Designing a nanobody against a PilZ domain-containing protein

The target is a PilZ domain-containing protein: MEGRKHTRFAVQLPVSFSGDQLSDGGTILNVSAEGCAITSDTVVGVAVYLQLTMQLREREEPVQVDLAAVRWVSKSRFGVEFIKIRPEEGERLKKFVKVLESTT

The starting nanobody, numbered sequentially along its chain: QVQLVESGGGLVQAGGSLRLSCAASGSIGRLILAGWYRQAPGKQRELVATITSIGITNYADSVKGRFTISRDNAKNTVYLQMNSLKPEDTAVYYCRHVDFSGNRRPAYWGQGTQVTVSS

Folding the sequences together gives this model.
Amino acid sequence: MEGRKHTRFAVQLPVSFSGDQLSDGGTILNVSAEGCAITSDTVVGVAVYLQLTMQLREREEPVQVDLAAVRWVSKSRFGVEFIKIRPEEGERLKKFVKVLESTT
Amino acid sequence: QVQLVESGGGLVQAGGSLRLSCAASGSIGRLILAGWYRQAPGKQRELVATITSIGITNYADSVKGRFTISRDNAKNTVYLQMNSLKPEDTAVYYCRHVDFSGNRRPAYWGQGTQVTVSS
């Protein structure tokens, strides 16, 4: 896949998302340090901004993304870019992605 | 299986308050989201408020500042404190619980509780 800056890793992980007048759960289908793809029954629009709560590991606190932008939508799937994430949360995400790299 | 039992609805005068409760029981999985929705006669069901497993809340603009969602993790119960009620808040209120189990996201709904606000 030409055009990606960072490798995305296939996963099946729970996420909640919320924005202006919408909030639902979804499943993360792939993830990198910079974004993820999500499937959900809720229709979102391109250029919508969301907060995300990502449960990356079952026995750890979810990772919070304070601002993510919807970059594409295809049927029940959409992709987001992480725009704002607190440094501690960002480090937790990077560590998780490193674990995925080392196990593939 | 998860069962949701709602309580706290009723008739109240405008300006009054009610507190709705939604108790979850059964094999409760990993919570993604819990929330309250409402449907007035002849209208589509609408979001009122949601809360995540870590307490992040979201509110419809029409209820901000008047309604508060909260969760008691020990009792697996979600609350909606409704203050400064208006006739426009009259609706059936539904509790919703979205879990994650395996690769599925089952959603559970309560049966609804009527809230009627008289002028």

All structures and binding effects described here are predicted by computation, and none is measured in a laboratory.

1. We begin with Thr52→Leu, in the nanobody's CDR2 loop. Computed binding goes down sharply, and the starting sequence remains our baseline. Thr52 only grazes the target's Ser16 and Thr53, and with leucine there the nanobody can no longer be placed reliably. Both target residues carry hydroxyl groups, so a larger, purely hydrocarbon side chain may crowd them while offering no hydrogen bond.

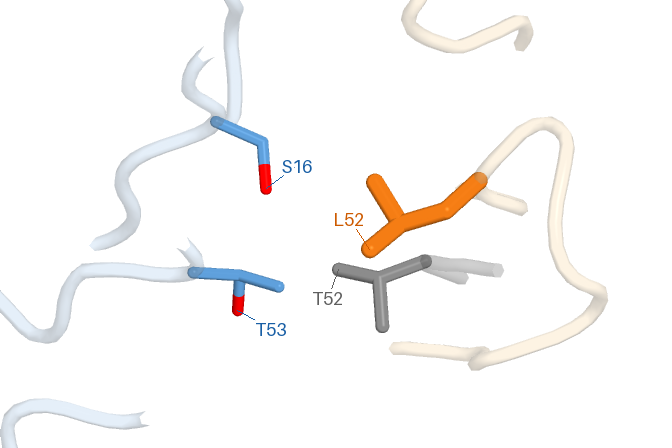
Thr52→Leu beside target Ser16 and Thr53, with the old side chain in gray, the new one in orange and target residues in blue. In every panel, a dashed line is a polar contact in that particular model; a bond that most other predictions lack is treated as absent in the text.

2. This design combines Ile32→Leu and Leu33→Tyr in CDR1 with Phe100→Val in CDR3. Together they are expected to hurt badly, and we keep none. In the baseline, Ile32 rests against target Pro14 and Ser16, Leu33 against target Asp24, and Phe100 against target Leu13 and Pro14. The variant has no dependable binding geometry. Reshaping so much packing surface probably spoils the fit, though no single swap can be blamed.

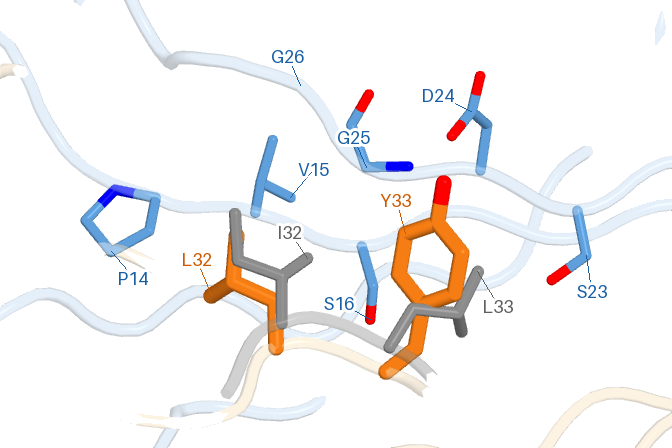
Leu33→Tyr and Ile32→Leu, overlaid on the baseline pose, near target Pro14, Ser16 and Asp24.

3. Now take Ile54→Val in CDR2, with Phe100→Trp and Ser101→Leu in CDR3. Predicted affinity increases, and all three enter the baseline. Trp100 keeps phenylalanine's contacts with target Leu13 and Pro14 and also reaches Gln12 and Thr27. Val54 stays against target Pro62 but here loses Thr53, while position 101 has no lasting contact before or after. Elsewhere, binder Arg30 gains a hydrogen bond to the backbone of target Glu58, the backbone of binder Asn103 bonds to target Gln12, and binder Asn58 settles against target Ser23. The broader ring is a plausible explanation, but its contribution is not isolated.

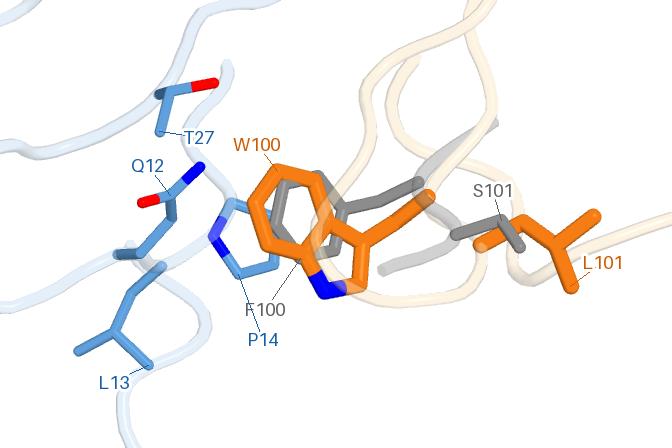
Phe100→Trp and Ser101→Leu, shown with target Gln12, Leu13, Pro14 and Thr27.

4. With Leu33→Val in CDR1, computed binding is about the same, and leucine stays. Leu33 lies against target Ser23 and Asp24. The shorter valine keeps only Asp24, while binder Asn103 adds packing against target Gln12. Either the lost contact matters little or the new one offsets it.

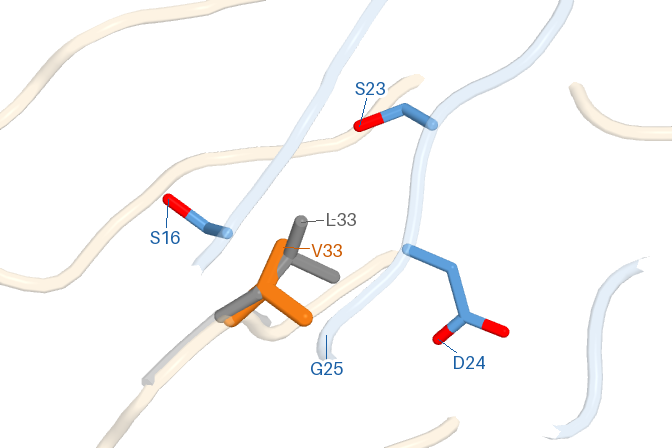
Leu33→Val near target Ser16, Ser23, Asp24 and Gly25.

5. Next come Tyr59→Phe in CDR2 and Arg96→Lys and Val98→Pro in CDR3. The modelled interface deteriorates severely, so the baseline stands. Arg96 forms a salt bridge with target Asp24, whereas Tyr59 only skims target Gln21 and Val98 skims target Asp24 and Gly25. No trustworthy complex emerges after the swaps. Lysine keeps the charge but lacks arginine's reach, and proline restricts the backbone; either could unsettle CDR3.

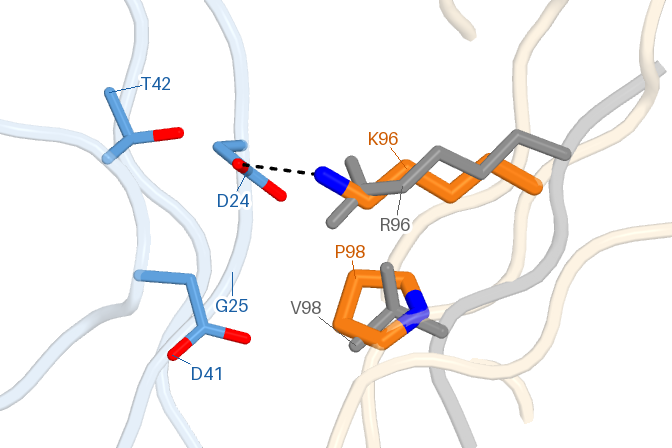
Arg96→Lys and Val98→Pro, with target Asp24, Gly25, Asp41 and Thr42.

6. Here the only swap is Ile32→Trp in CDR1. Predicted affinity decreases steeply, and we retain isoleucine. Its packing against target Pro14 and Ser16 gives way to an uncertain placement of the whole nanobody. The likely reading is that a large, rigid ring does not fit this space.

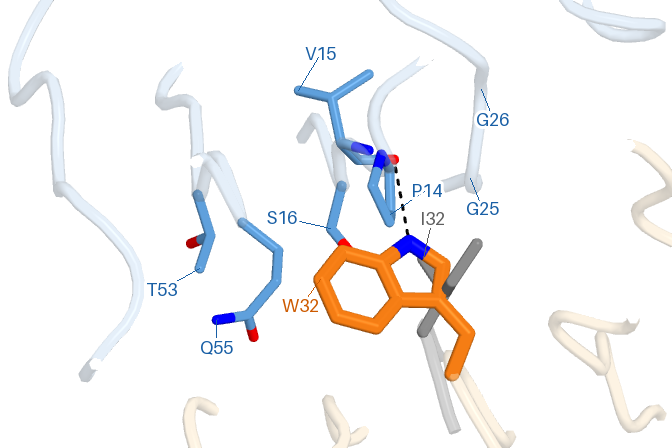
Ile32→Trp among target residues including Pro14, Val15, Ser16 and Gln55.

7. At the same position we try Ile32→Gly. This is expected to hurt greatly, and the baseline is unchanged. Glycine removes the side chain that meets target Pro14 and Ser16, may loosen the loop, and leaves no convincing bound arrangement. Taken with tryptophan, it suggests that this spot needs filling by something of isoleucine's size and shape.

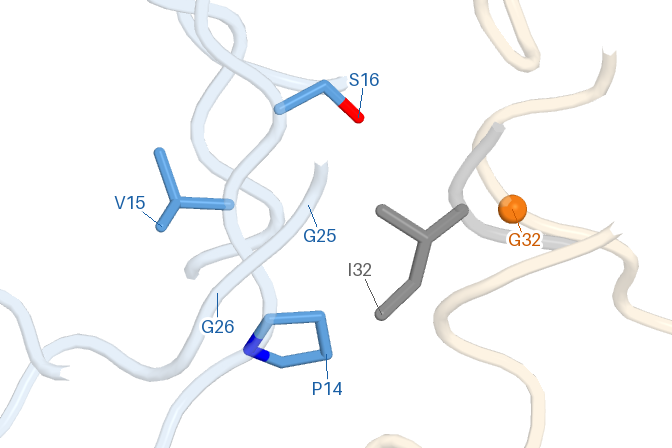
Ile32→Gly beside target Pro14, Val15, Ser16, Gly25 and Gly26.

8. Consider Leu33→Glu in CDR1, together with Val54→His and Tyr59→Leu in CDR2. Computed binding goes down a long way, and all three are dropped. The old side chains meet target Ser23 and Asp24, Pro62, and, faintly, Gln21, respectively; the new ones cannot be located with confidence. Glutamate would bring a negative charge toward target Asp24, and histidine may sit poorly on target Pro62, but both explanations are inferences.

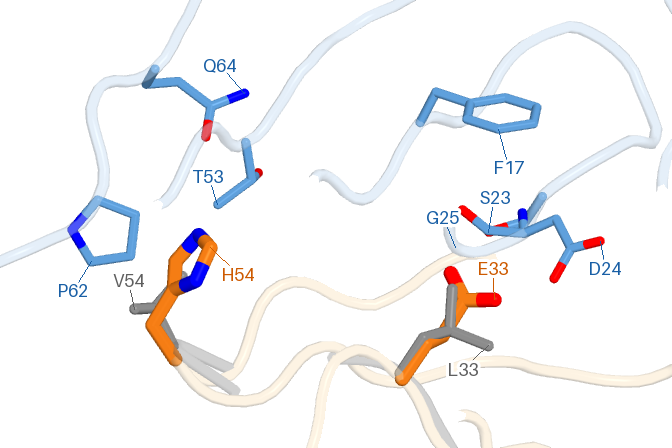
Val54→His and Leu33→Glu, superimposed on the baseline pose, with target Ser23, Asp24, Thr53 and Pro62.

9. This design puts Thr52→Ile, Ser53→His and Asn58→Thr into CDR2. The modelled interface deteriorates markedly, and nothing carries forward. In the baseline, Thr52 and Ser53 just brush target Ser16 and Pro62, respectively. Asn58 lies against target Ser18 and Ser23 and hydrogen-bonds to the backbone of Leu22. The variant finds no well-defined position. A hydrocarbon side chain at 52 recalls the first design, although the other swaps could also be responsible.

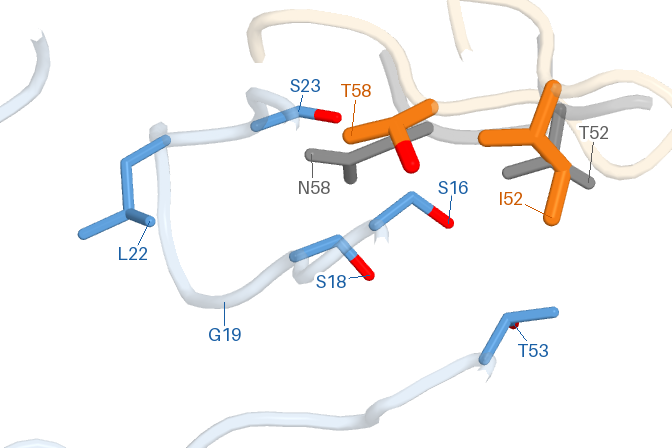
Asn58→Thr and Thr52→Ile near target Ser16, Ser18, Leu22, Ser23 and Thr53.

10. Turning to CDR3, we make Arg105→Asp. Predicted affinity decreases greatly, so arginine stays. Arg105 lies over target Gly26, hydrogen-bonds to Thr27 and the backbone of Thr39, and forms a salt bridge with Asp41. Aspartate loses all of this and sets its negative charge near that of target Asp41. The hydrogen bonds from binder Arg30 and Asn103 also disappear, as does the packing of binder Leu33 on target Ser23. Binder Tyr37, Leu47 and Val98 pick up contacts with target Ser23, Gln21 and Gly25, but these apparently cannot offset the losses and the repulsion.

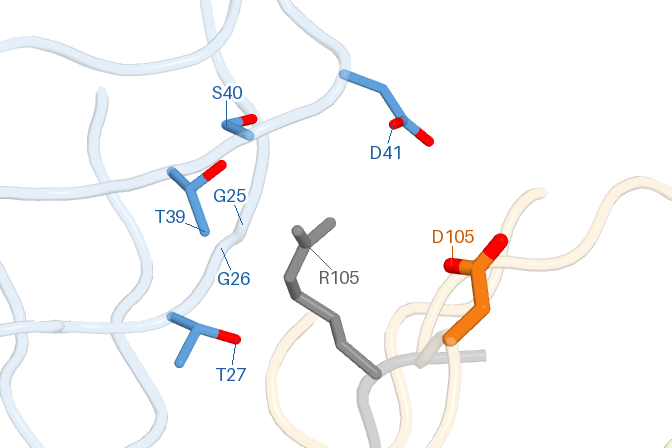
Arg105→Asp, with target Gly26, Thr27, Thr39 and Asp41.

11. Back in CDR2, the swap is Asn58→Ile. Computed binding goes up, giving us a new baseline. Isoleucine gives up asparagine's hydrogen bond to the backbone of target Leu22, keeps the packing against Ser18 and Ser23, and adds Gln21. A polar group must shed water to make a hydrogen bond, so the net return can be small, and snug nonpolar packing may be worth more here.

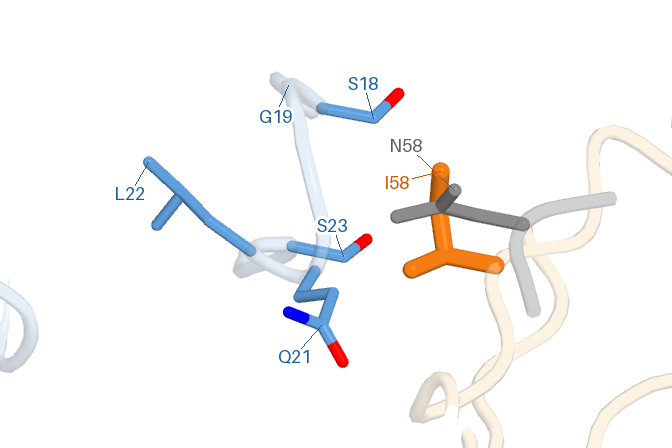
Asn58→Ile alongside target Ser18, Gly19, Gln21, Leu22 and Ser23.

12. We now combine Arg30→Glu and Leu33→Met in CDR1 with Tyr59→Arg in CDR2. The set is expected to hurt severely and is left behind. In this baseline, Arg30 and Tyr59 make only glancing contact with target Gln55 and Gln21, while Leu33 sits against target Ser23 and Asp24. The variant's placement is too uncertain to give contacts. Glutamate at 30 might repel target Glu58, arginine's partner in earlier models, but the cause is unresolved.

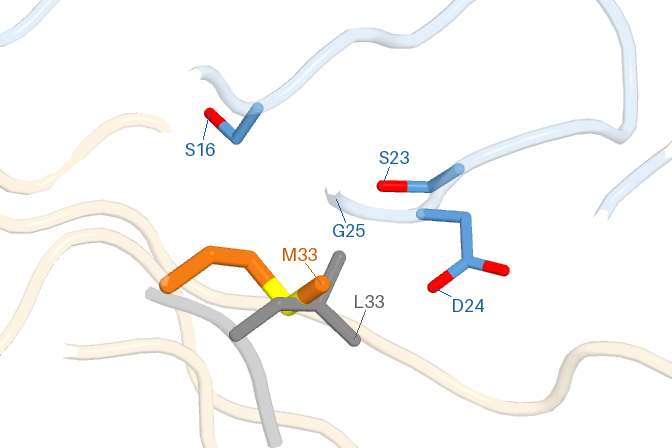
Leu33→Met, shown with target Ser16, Ser23, Asp24 and Gly25.

13. The next design has Arg30→Lys and Ile32→Phe in CDR1, plus Thr50→Ser in CDR2. Predicted affinity decreases sharply, and we keep the baseline. There, Arg30 grazes target Gln55, Ile32 covers target Pro14 and Ser16, and Thr50 both packs against and hydrogen-bonds to target Ser23. No reliable complex is obtained with the swaps. Phenylalanine may be too bulky at 32, as tryptophan seems to be, though losing threonine's methyl group could matter too.

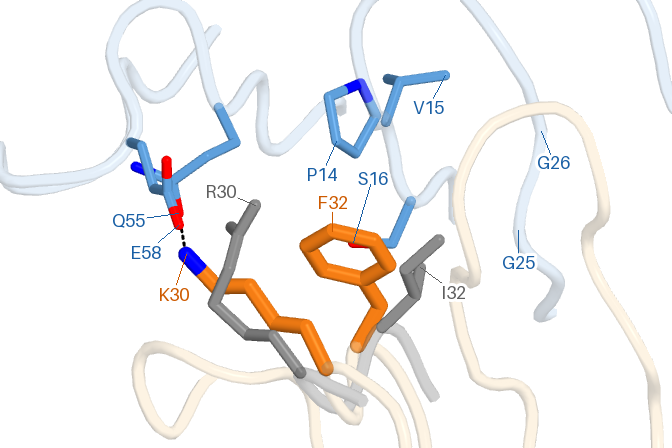
Ile32→Phe and Arg30→Lys near target Pro14, Ser16, Gln55 and Glu58.

14. With Thr52→Asn in CDR2, the modelled interface improves, and this becomes the baseline. Where threonine hardly reaches target Ser16, asparagine hydrogen-bonds to both Ser16 and Thr53, although binder Ile58 loses its contact with target Gln21. Compare leucine in the first design, which is similar in size. The difference is probably the amide, which can donate and accept hydrogen bonds with the target's hydroxyls.

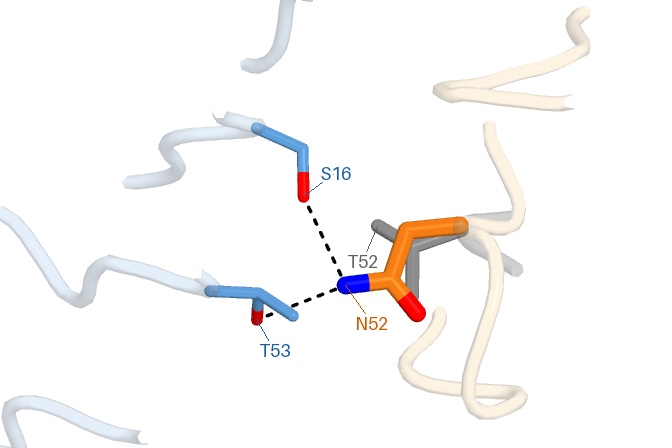
Thr52→Asn beside target Ser16 and Thr53.

15. Here we see Tyr59→Leu on its own, in CDR2. Predicted affinity is essentially unchanged, and tyrosine is retained. Either side chain merely brushes target Gln21, so the ring seems to contribute little. This also suggests that the trouble in design 8 lies with its other swaps, although the baseline differs.

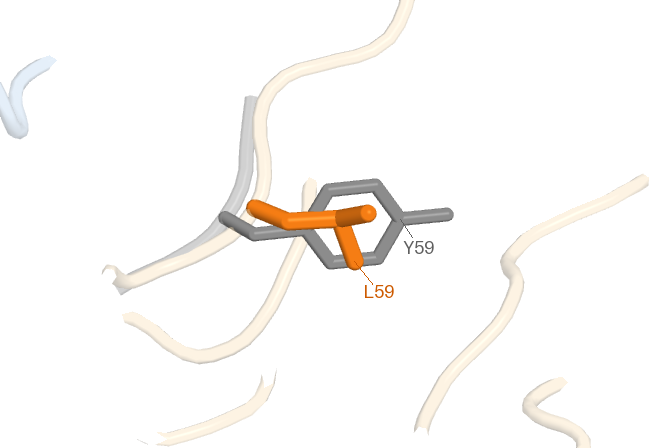
Tyr59→Leu, with no target residue close enough to be drawn.

16. One position earlier, Ile58→Pro leaves computed binding about level, so isoleucine stays. Ile58 packs against target Ser18 and Ser23, and proline keeps only Ser18. Its compact nonpolar ring appears to be an adequate substitute, which fits the idea that this position needs no side-chain hydrogen bond.

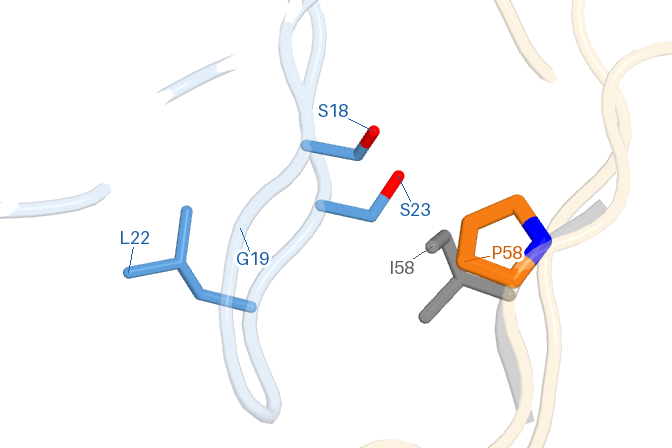
Ile58→Pro, with target Ser18, Gly19, Leu22 and Ser23.

17. This design joins Leu33→Arg in CDR1 to Arg96→Gly and Asn103→Ala in CDR3. The modelled interface deteriorates drastically, and none is kept. In the baseline, Leu33 touches target Asp24, Arg96 forms salt bridges with target Asp24 and Asp41, and the backbone of Asn103 bonds to target Gln12. The variant has no credible docked position. Alanine could in principle keep a backbone bond, so the missing salt bridges or crowding at 33 seem likelier causes.

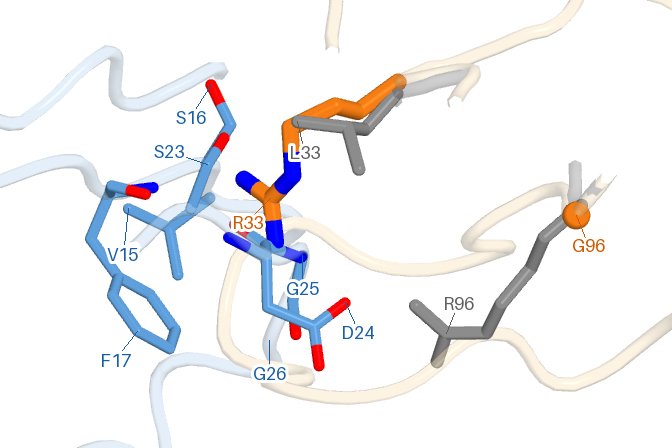
Leu33→Arg and Arg96→Gly, laid over the baseline pose, near target Ser16, Ser23, Asp24 and Gly25.

The best overall is design 14, whose predicted affinity is far above that of the start. It carries Thr52→Asn, Ile54→Val, Asn58→Ile, Phe100→Trp and Ser101→Leu, and its interface is modelled with confidence.

Its sequence is: QVQLVESGGGLVQAGGSLRLSCAASGSIGRLILAGWYRQAPGKQRELVATINSVGITIYADSVKGRFTISRDNAKNTVYLQMNSLKPEDTAVYYCRHVDWLGNRRPAYWGQGTQVTVSS

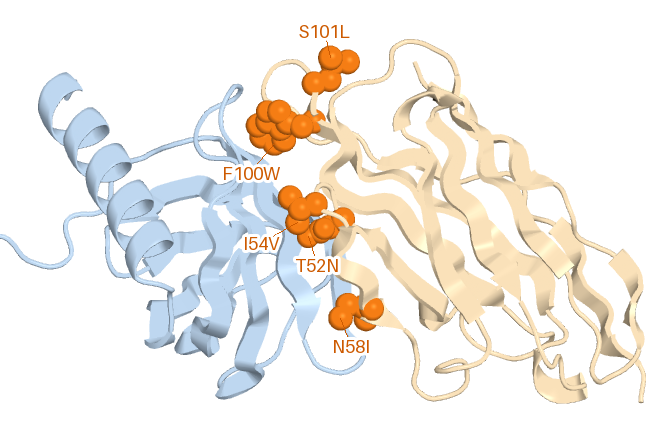
The whole final complex, with the target in pale blue, the nanobody in pale orange and side chains that differ from the start as orange spheres.

So what does this target want from a binder? The predictions favor positive charge facing its Asp24 and Asp41, supplied by binder Arg96 and Arg105. The evidence is most direct at 105, since 96 changes only alongside other positions. Around target Pro14, they favor a medium-sized, branched isoleucine at binder position 32. The best design also spreads a tryptophan over this patch from position 100, though that swap arrives in a group.

Along CDR2, the favored chemistry depends on the spot. Asparagine at 52 pairs with target Ser16 and Thr53, while a nonpolar residue at 58, isoleucine or about equally proline, rests on target Ser18. Binder Thr50 hydrogen-bonds to target Ser23, and binder Val54 meets target Thr53 and Pro62 in the final model, but neither is tested alone. There is some latitude at binder position 33, which accepts valine, and at 59, which accepts leucine.

The predictions argue against aspartate at 105, tryptophan or glycine at 32, and leucine at 52. Most designs that alter several contacting residues at once also lose their modelled fit. What they favor is keeping the charged contacts and close packing in place, then matching individual side chains to the target groups just within reach.